# Tuning a nanobody against holo-[acyl-carrier-protein] synthase

The target is holo-[acyl-carrier-protein] synthase from the Terrabacteria group.

Target sequence: MKGIGIDIIEIGRIKDAVNNYGEKFLRRVYSPTEIKYCTRQKAYRIPELAVRFAAKEAYSKAMGTGIKGFGRSNRGLEWQDIEIVNNQDGKPHLSFQGKILDNVQVSLSHSRDYAVASVYVES

Starting nanobody, numbered sequentially along its chain: QVQLVESGGGLVQPGRSLRLSCAASGYDISDYVNAWYRQAPGKQRELVASIIRGGSTVYADSVKGRFTISRDNGKNTVYLQMNSLKPEDTAVYYCNVGSPRYWGQGTQVTVSS

Predicted complex (target, then binder):
Amino acid sequence: MKGIGIDIIEIGRIKDAVNNYGEKFLRRVYSPTEIKYCTRQKAYRIPELAVRFAAKEAYSKAMGTGIKGFGRSNRGLEWQDIEIVNNQDGKPHLSFQGKILDNVQVSLSHSRDYAVASVYVES
Amino acid sequence: QVQLVESGGGLVQPGRSLRLSCAASGYDISDYVNAWYRQAPGKQRELVASIIRGGSTVYADSVKGRFTISRDNGKNTVYLQMNSLKPEDTAVYYCNVGSPRYWGQGTQVTVSS
Repeated sequence: MKGIGIDIIEIGRIKDAVNNYGEKFLRRVYSPTEIKYCTRQKAYRIPELAVRFAAKEAYSKAMGTGIKGFGRSNRGLEWQDIEIVNNQDGKPHLSFQGKILDNVQVSLSHSRDYAVASVYVES
Repeated sequence: QVQLVESGGGLVQPGRSLRLSCAASGYDISDYVNAWYRQAPGKQRELVASIIRGGSTVYADSVKGRFTISRDNGKNTVYLQMNSLKPEDTAVYYCNVGSPRYWGQGTQVTVSS
């Protein structure tokens, strides 16, 4: 299967979610590895959290499955099944249920106000 | 079926070392994100260390510089070398793959005089 997904998100939306819901939001969306990667001196790196949020949405679009909402929806992929991990050079990779997917490429970028992610899935 | 079996825990004095092993079956550890977690009494389970293909690692601040995660793909085994152990390292240590999905049964580490 081939697919491409792109997602853009306001970084302020993620900042507000962290401020309003704290660890409840973070543990619902991100793995502990992702949270630790996005933390410096006990402060969250909000843009890095935002690009990973966008990457998970982009992956669900590339797969055509959607991702579960925060309400009562059971449709789509689980947030915690998708993990963005970085090699020593900082290059992002996507894992699904712990498996690093060699057929998936991910690119992350952000400005001051927006985070964008693109995901390419190759058969 | 995915199975993770931890070993190597025990009772040790502060300042000593232990090496934990996690023998994996049902999957190839080289294709996965592998991790160690720990849970002390009355506390939530916390990430200790994780490792991915290519050797990139993440450590909890409390163990950085003292603990080393590693793996032996030939033995399909993940290790945690724990040096300079402190009483606050006392916990049940769990091997993990595919957080939150697959966990071992845990091995007790107790650091006490």

All structures and binding outcomes here are computed predictions, with no affinity measurements behind them.

## 1. Y32S/S50T/R101Y

With the starting nanobody as the reference, Y32S/S50T/R101Y is predicted to be severely damaging. In the reference, Y32 in CDR1 lies against target G98 and K99, and S50 in CDR2 hydrogen-bonds to target T33. R101 in CDR3 forms a salt bridge with target D81 and rests on target Q97.

The mutant cannot be placed reliably on the target, so its contacts are unknown. Losing an aromatic ring, adding a methyl branch or removing a positive charge could each be responsible.

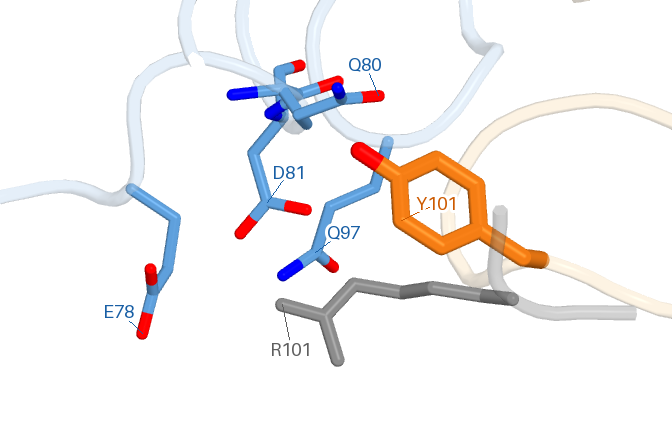
R101Y, with the mutant laid onto the reference pose near target Q80, D81 and Q97; the old side chain is gray, the new one orange and the target blue. These views use one predicted model apiece and draw its polar contacts as dashes; some don't hold up in repeat predictions, and the text doesn't count them.

## 2. P100R

Predicted affinity rises with P100R. The CDR3 proline has no consistent partner, whereas arginine lies along target Q80, hydrogen-bonds to it and forms a salt bridge with target D81. Neighboring binder S99 gains a hydrogen bond to target E83, although the binder's I52 and V58 lose packing against target I100 and T33, respectively.

A long, positive side chain plausibly suits this acidic, polar patch, and removing proline may also let the loop adjust. This mutant becomes the reference.

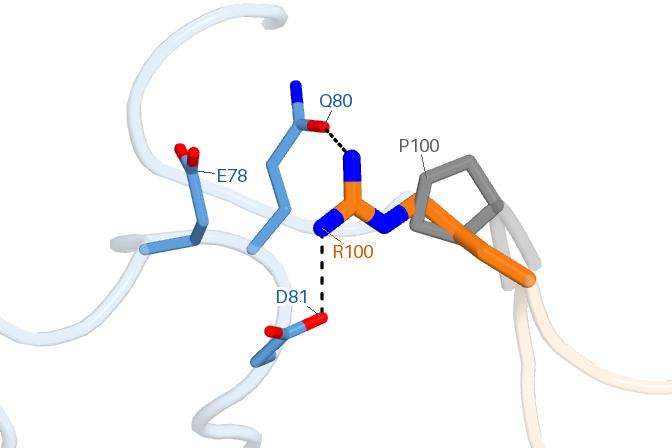
P100R beside target E78, Q80 and D81.

## 3. S99G

S99G is predicted to be harmless, leaving binding about level. Without its hydroxyl, this CDR3 position loses the hydrogen bond to target E83 and only grazes target Q97 and G98, while binder V58 regains contact with target T33. The hydrogen bond seems dispensable, perhaps because water can replace it. The reference keeps S99.

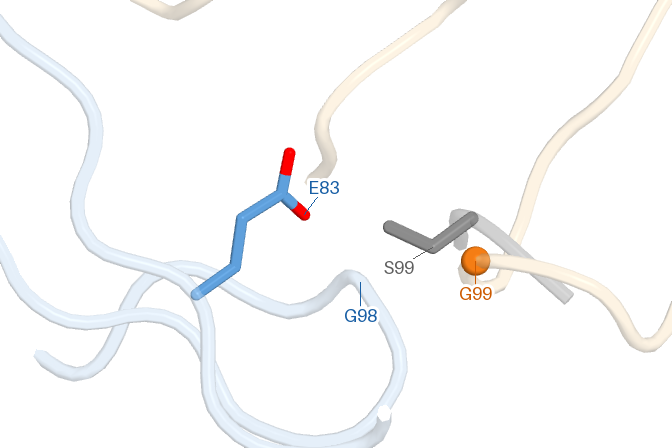
S99G beside target E83 and G98.

## 4. Y59H

The predicted effect of Y59H is neutral. Tyrosine and histidine at this CDR2 position both have only glancing contact with target K36, so the choice of ring probably matters little. The swap is not kept.

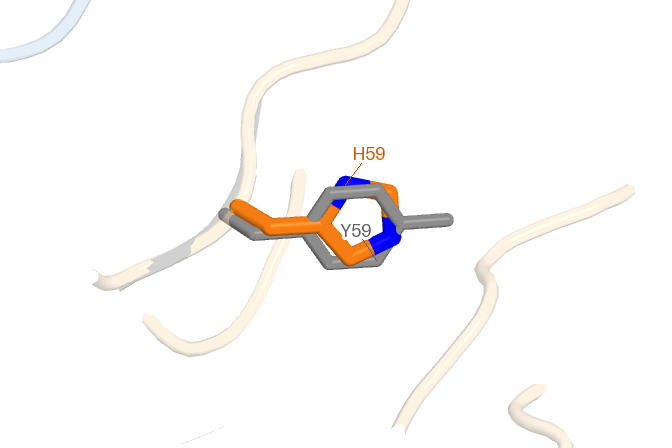
Y59H, with no target residue near enough to be drawn.

## 5. I52V/Y59D/R100N

Predicted affinity falls sharply with I52V/Y59D/R100N. In CDR2, binder I52 touches target V85 and N86, but the shorter valine reaches only V85. Aspartate at 59 stays as peripheral to target K36 as tyrosine was.

In CDR3, the short, neutral N100 keeps none of arginine's contacts with target Q80 and D81. Given the benefit of P100R, that loss is the likeliest cause, though it is not isolated here. The reference stands.

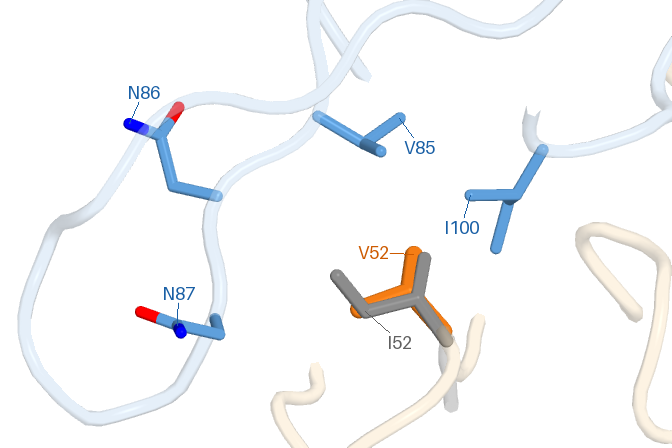
I52V among target V85, N86, N87 and I100.

## 6. R53S/G55D/S99N

R53S/G55D/S99N is predicted to be advantageous. In CDR2, R53 gives up its packing on target I100 and its salt bridge to target D102, and serine merely brushes target N87 and I100. D55 preserves glycine's backbone hydrogen bond to target Q88.

In CDR3, N99 trades serine's bond to target E83 for one to the backbone of target Q80, and also rests on target S31. Binder V33 and S50 gain packing with target I100 and T33, respectively. A closer overall fit may outweigh the lost salt bridge, but no single swap can be credited. All three enter the reference.

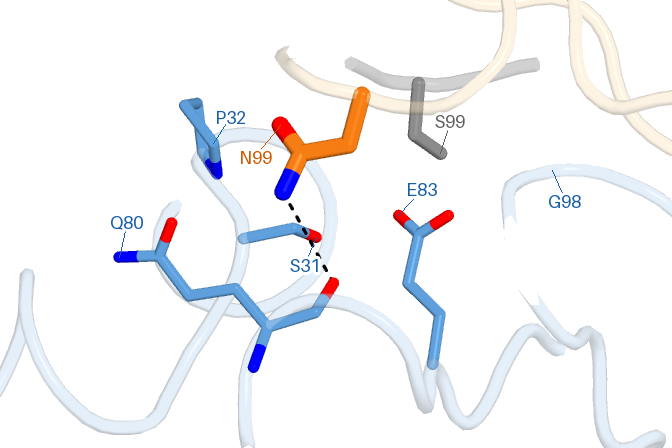
S99N near target S31, P32, Q80, E83 and G98.

## 7. D31E/I52V/G54I

D31E/I52V/G54I is predicted to be tolerated, with no clear gain. In CDR1, E31 keeps aspartate's packing on target K99 and its backbone hydrogen bond with target I100, and adds a salt bridge to that lysine. In CDR2, V52 covers target V85 as isoleucine does, while I54 lacks even glycine's faint contact with target Q88.

Binder V58 picks up target T33, and binder S56 loses target Q88. Small gains and losses may cancel. This result also makes I52V a less likely cause of the drop in mutant 5. The reference is unchanged.

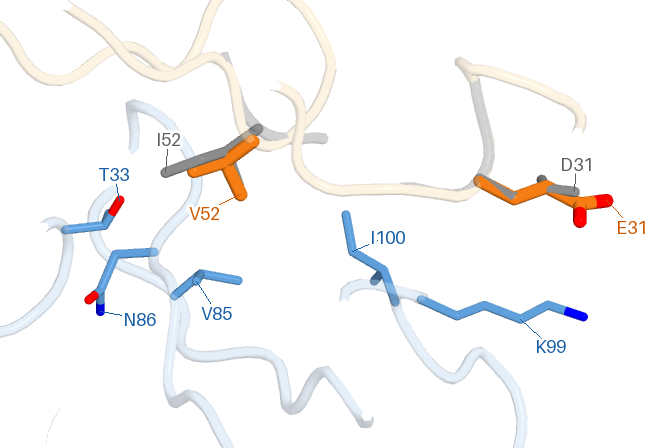
D31E and I52V with target T33, V85, N86, K99 and I100.

## 8. G54D/S56P/N99R

The predicted effect of G54D/S56P/N99R is negative. In CDR2, D54 finds no lasting partner. Binder S56 hydrogen-bonds to the backbone of target N86 and lies against N87 and Q88; proline, which has no hydrogen-bond donor, retains only the Q88 contact.

R99 keeps asparagine's contacts, adds another hydrogen bond to target Q80 and reaches target E83 and G98. Binder L47 and I52 also gain packing, but the CDR1 residues D31, Y32 and V33 lose theirs with target K99, G98 and I100, respectively. The new contacts apparently fail to repay the losses in CDR1 and at position 56, and the mutant is discarded.

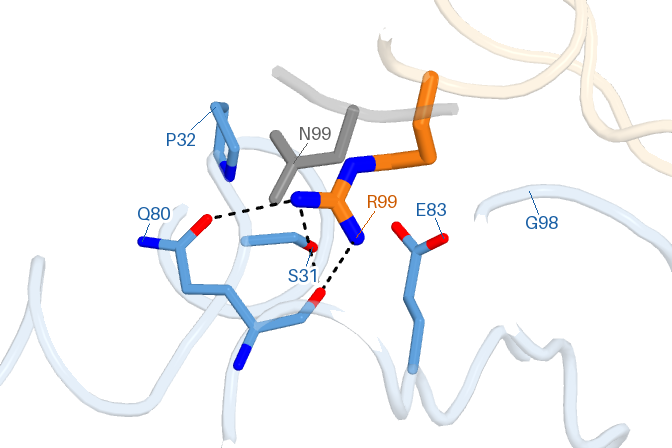
N99R near target S31, P32, Q80, E83 and G98.

## 9. S50F

S50F is predicted to be very harmful. Binder S50 sits against target T33 and hydrogen-bonds to it, and with phenylalanine there is no trustworthy bound model. The ring cannot make that bond and is probably too large for the space. Because this is a lone swap, the sensitivity can be assigned to position 50, where the reference keeps serine.

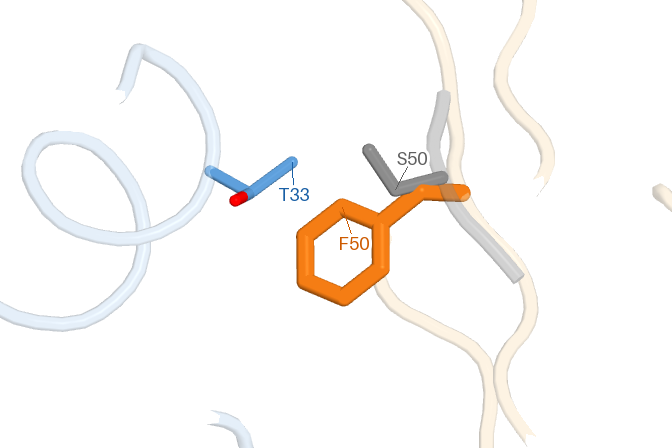
S50F beside target T33.

## 10. Y32D/S53G/V58E

Predicted affinity falls steeply with Y32D/S53G/V58E. In the reference, binder Y32 covers target G98 and K99, S53 is marginal to the interface, and V58 leans on target K36. The mutant's placement is too uncertain to assign contacts.

Putting acids near lysines might look attractive, but these swaps replace nonpolar packing surfaces with charges that are costly to bury. That is a possible explanation, without singling out either swap. None is kept.

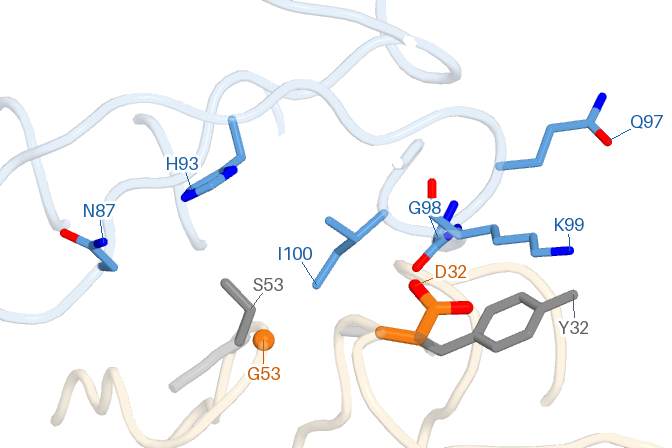
Y32D and S53G, with the mutant laid onto the reference pose near target N87, H93 and Q97 through I100.

## 11. S50G/G54A/D55Q

The CDR2 mutant S50G/G54A/D55Q is predicted to be strongly damaging. G50 loses both the hydrogen bond and the packing with target T33. A54 makes no stable contact, and Q55 rests on target Q88 without the earlier backbone hydrogen bond.

Binder V33 and S56 lose packing with target I100 and Q88, respectively, and binder N99 shifts from target S31 to E83. Taken with S50F, this suggests that position 50 needs serine's size and hydroxyl, although the other swaps may contribute. The reference stands.

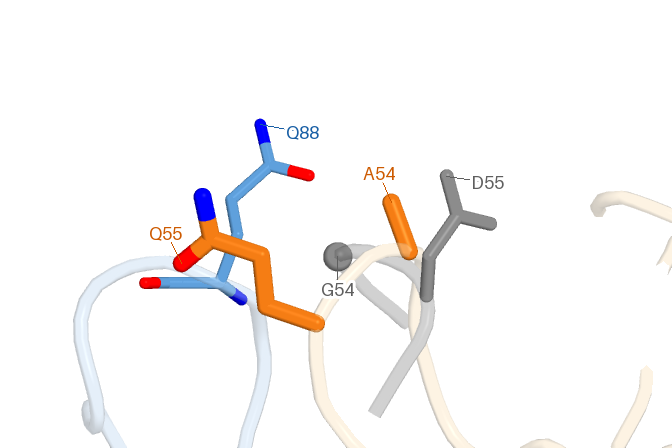
G54A and D55Q near target Q88, with the reference binder laid onto the mutant's pose.

## 12. S53A

S53A is predicted to be harmless and brings no benefit. Serine and alanine both just skim target N87 and I100, so the hydroxyl seems to do little here. The reference retains serine.

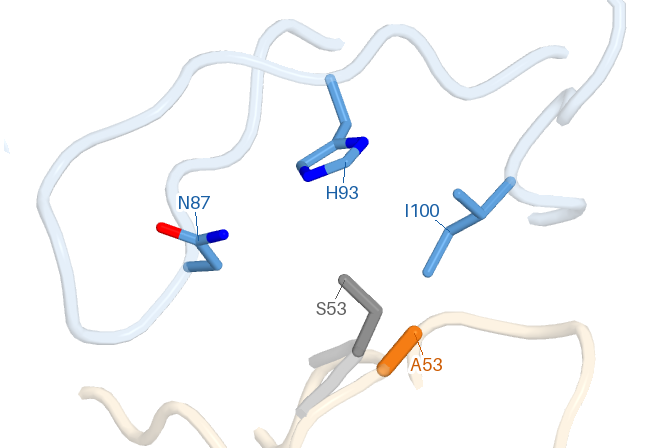
S53A near target N87, H93 and I100.

## 13. D31Y

Predicted affinity holds about steady with D31Y. Tyrosine loses aspartate's packing on target K99 but preserves the hydrogen bond with target I100. That bond joins the two backbones, which may explain why such a different side chain is accepted. The swap is not carried forward.

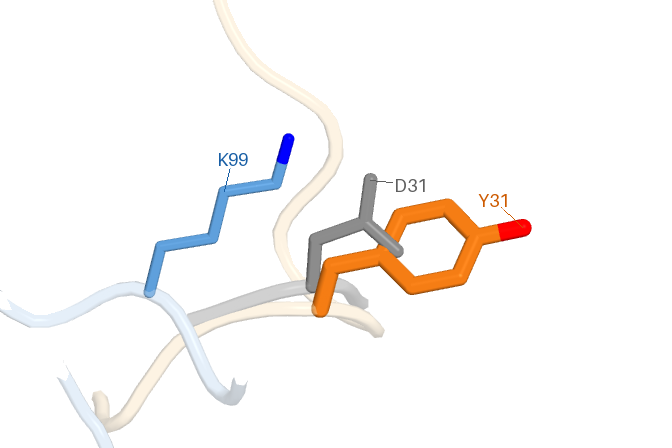
D31Y beside target K99.

## 14. G98S

G98S is predicted to be harmful. The binder's CDR3 glycine scarcely reaches target Q97 and G98, whereas serine presses against Q97 and hydrogen-bonds to its backbone. Meanwhile, binder S56 loses target Q88 and binder N99 loses target S31.

Even a small side chain here may nudge the binder out of position or disfavor a loop shape that glycine allows. The reference keeps glycine.

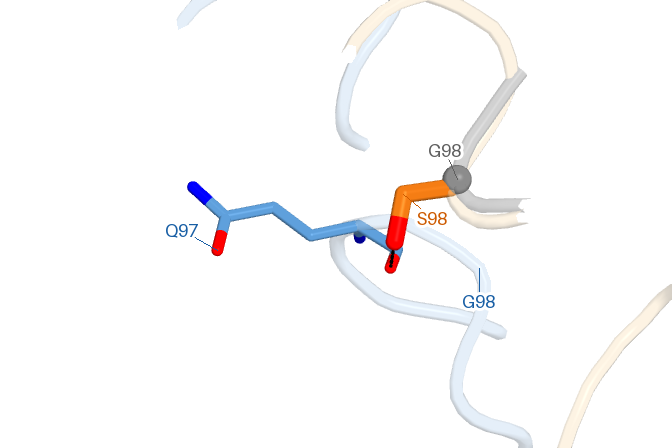
Binder G98S beside target Q97 and G98.

## 15. S53G

S53G is predicted to be tolerated, with essentially no change. Glycine stays at the fringe of target N87 and I100, although binder D31 and N99 lose packing with target K99 and S31, respectively. The trouble in mutant 10 therefore probably involves Y32D, V58E or both. The reference is unchanged.

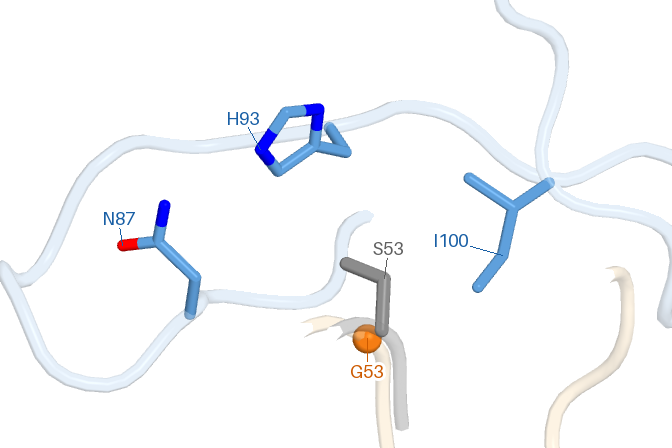
S53G near target N87, H93 and I100.

## 16. D31E/G54T/V58I

D31E/G54T/V58I is predicted to be helpful. E31 again adds a salt bridge to target K99 while keeping aspartate's contacts. T54 has no regular partner, where glycine grazed target Q88. I58 extends valine's packing on target K36 to include target Y37, and the packing on target Q88 passes from binder S56 to D55.

Since D31E also appears in the neutral mutant 7, the fuller nonpolar contact of I58 with the target helix is an appealing explanation, but it is not tested alone. This mutant becomes the reference.

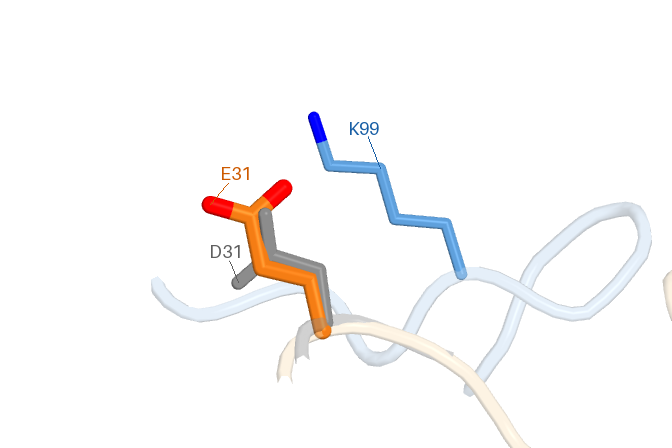
D31E beside target K99.

## 17. E31D/Y32Q/G98T

The predicted effect of E31D/Y32Q/G98T is strongly negative. D31 keeps all of glutamate's contacts, including the salt bridge to target K99, so it is an unlikely culprit. Q32 still touches target K99 but loses the ring's contact with target G98. Binder T98 presses on target Q97, which glycine hardly reached.

Binder N99 again loses target S31, as with G98S, and framework K64 comes close to the like-charged target K36. The missing ring and the added bulk at position 98 may both contribute. The mutant is discarded.

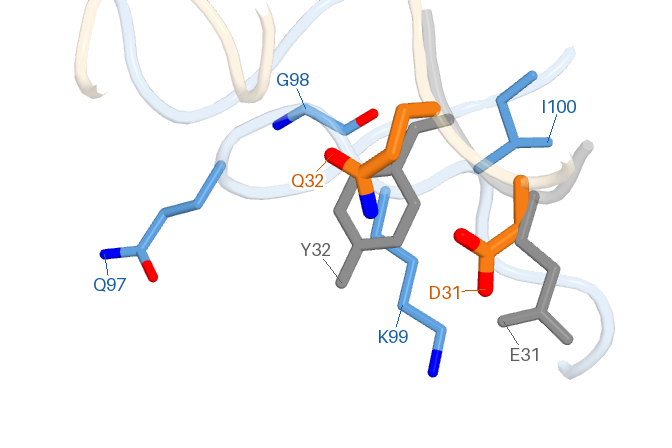
E31D and Y32Q beside target Q97, G98, K99 and I100.

## What this target wants from a binder

The best design is mutant 16, which carries D31E/R53S/G54T/G55D/V58I/S99N/P100R. It is predicted to bind far better than the starting nanobody, with a confidently modelled interface.

Final sequence: QVQLVESGGGLVQPGRSLRLSCAASGYDISEYVNAWYRQAPGKQRELVASIISTDSTIYADSVKGRFTISRDNGKNTVYLQMNSLKPEDTAVYYCNVGNRRYWGQGTQVTVSS

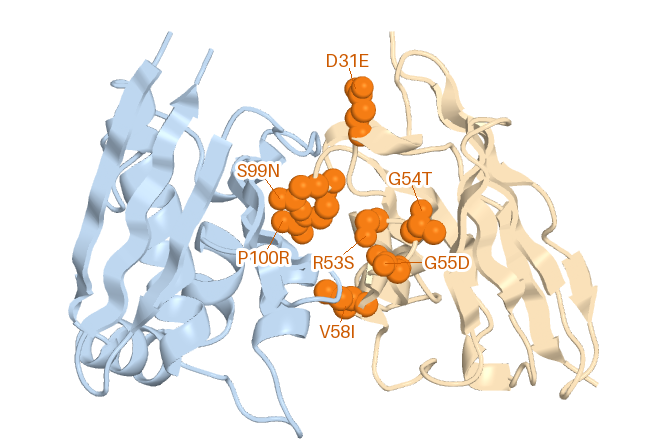
The final complex, with the target pale blue, the binder pale orange and side chains that differ from the start as orange spheres.

Against the target loop from G98 to I100, the predictions favor backbone hydrogen bonds from binder positions 31 and 33, supported by packing from Y32 and V33. Every mutant lacking Y32 fares much worse, though always with other swaps present. An acid at 31 can pair with target K99 but seems optional.

At the target helix, they favor the small, hydrogen-bonding S50 against T33 and a branched, nonpolar residue at 58 against K36 and Y37. The binder framework contributes too: its Y37 and L47 cover target P32, and its D61 pairs with target K36. Along the target strand, they favor an aliphatic residue at 52 over V85 and serine at 56 bonded to the N86 backbone.

In CDR3, the predictions favor glycine at 98, a modest side chain such as asparagine at 99, and positive charge facing target D81. R101 makes that salt bridge in the final model. Arginine at 100 is predicted to help when introduced, although it is not among the final model's main contacts.

Position 53 accepts several small residues, and position 59 accepts histidine. The changes to avoid are bulk at 50, added side chains at 98 and, less certainly, glycine at 50, proline at 56 and acids at the packing positions 32 and 58.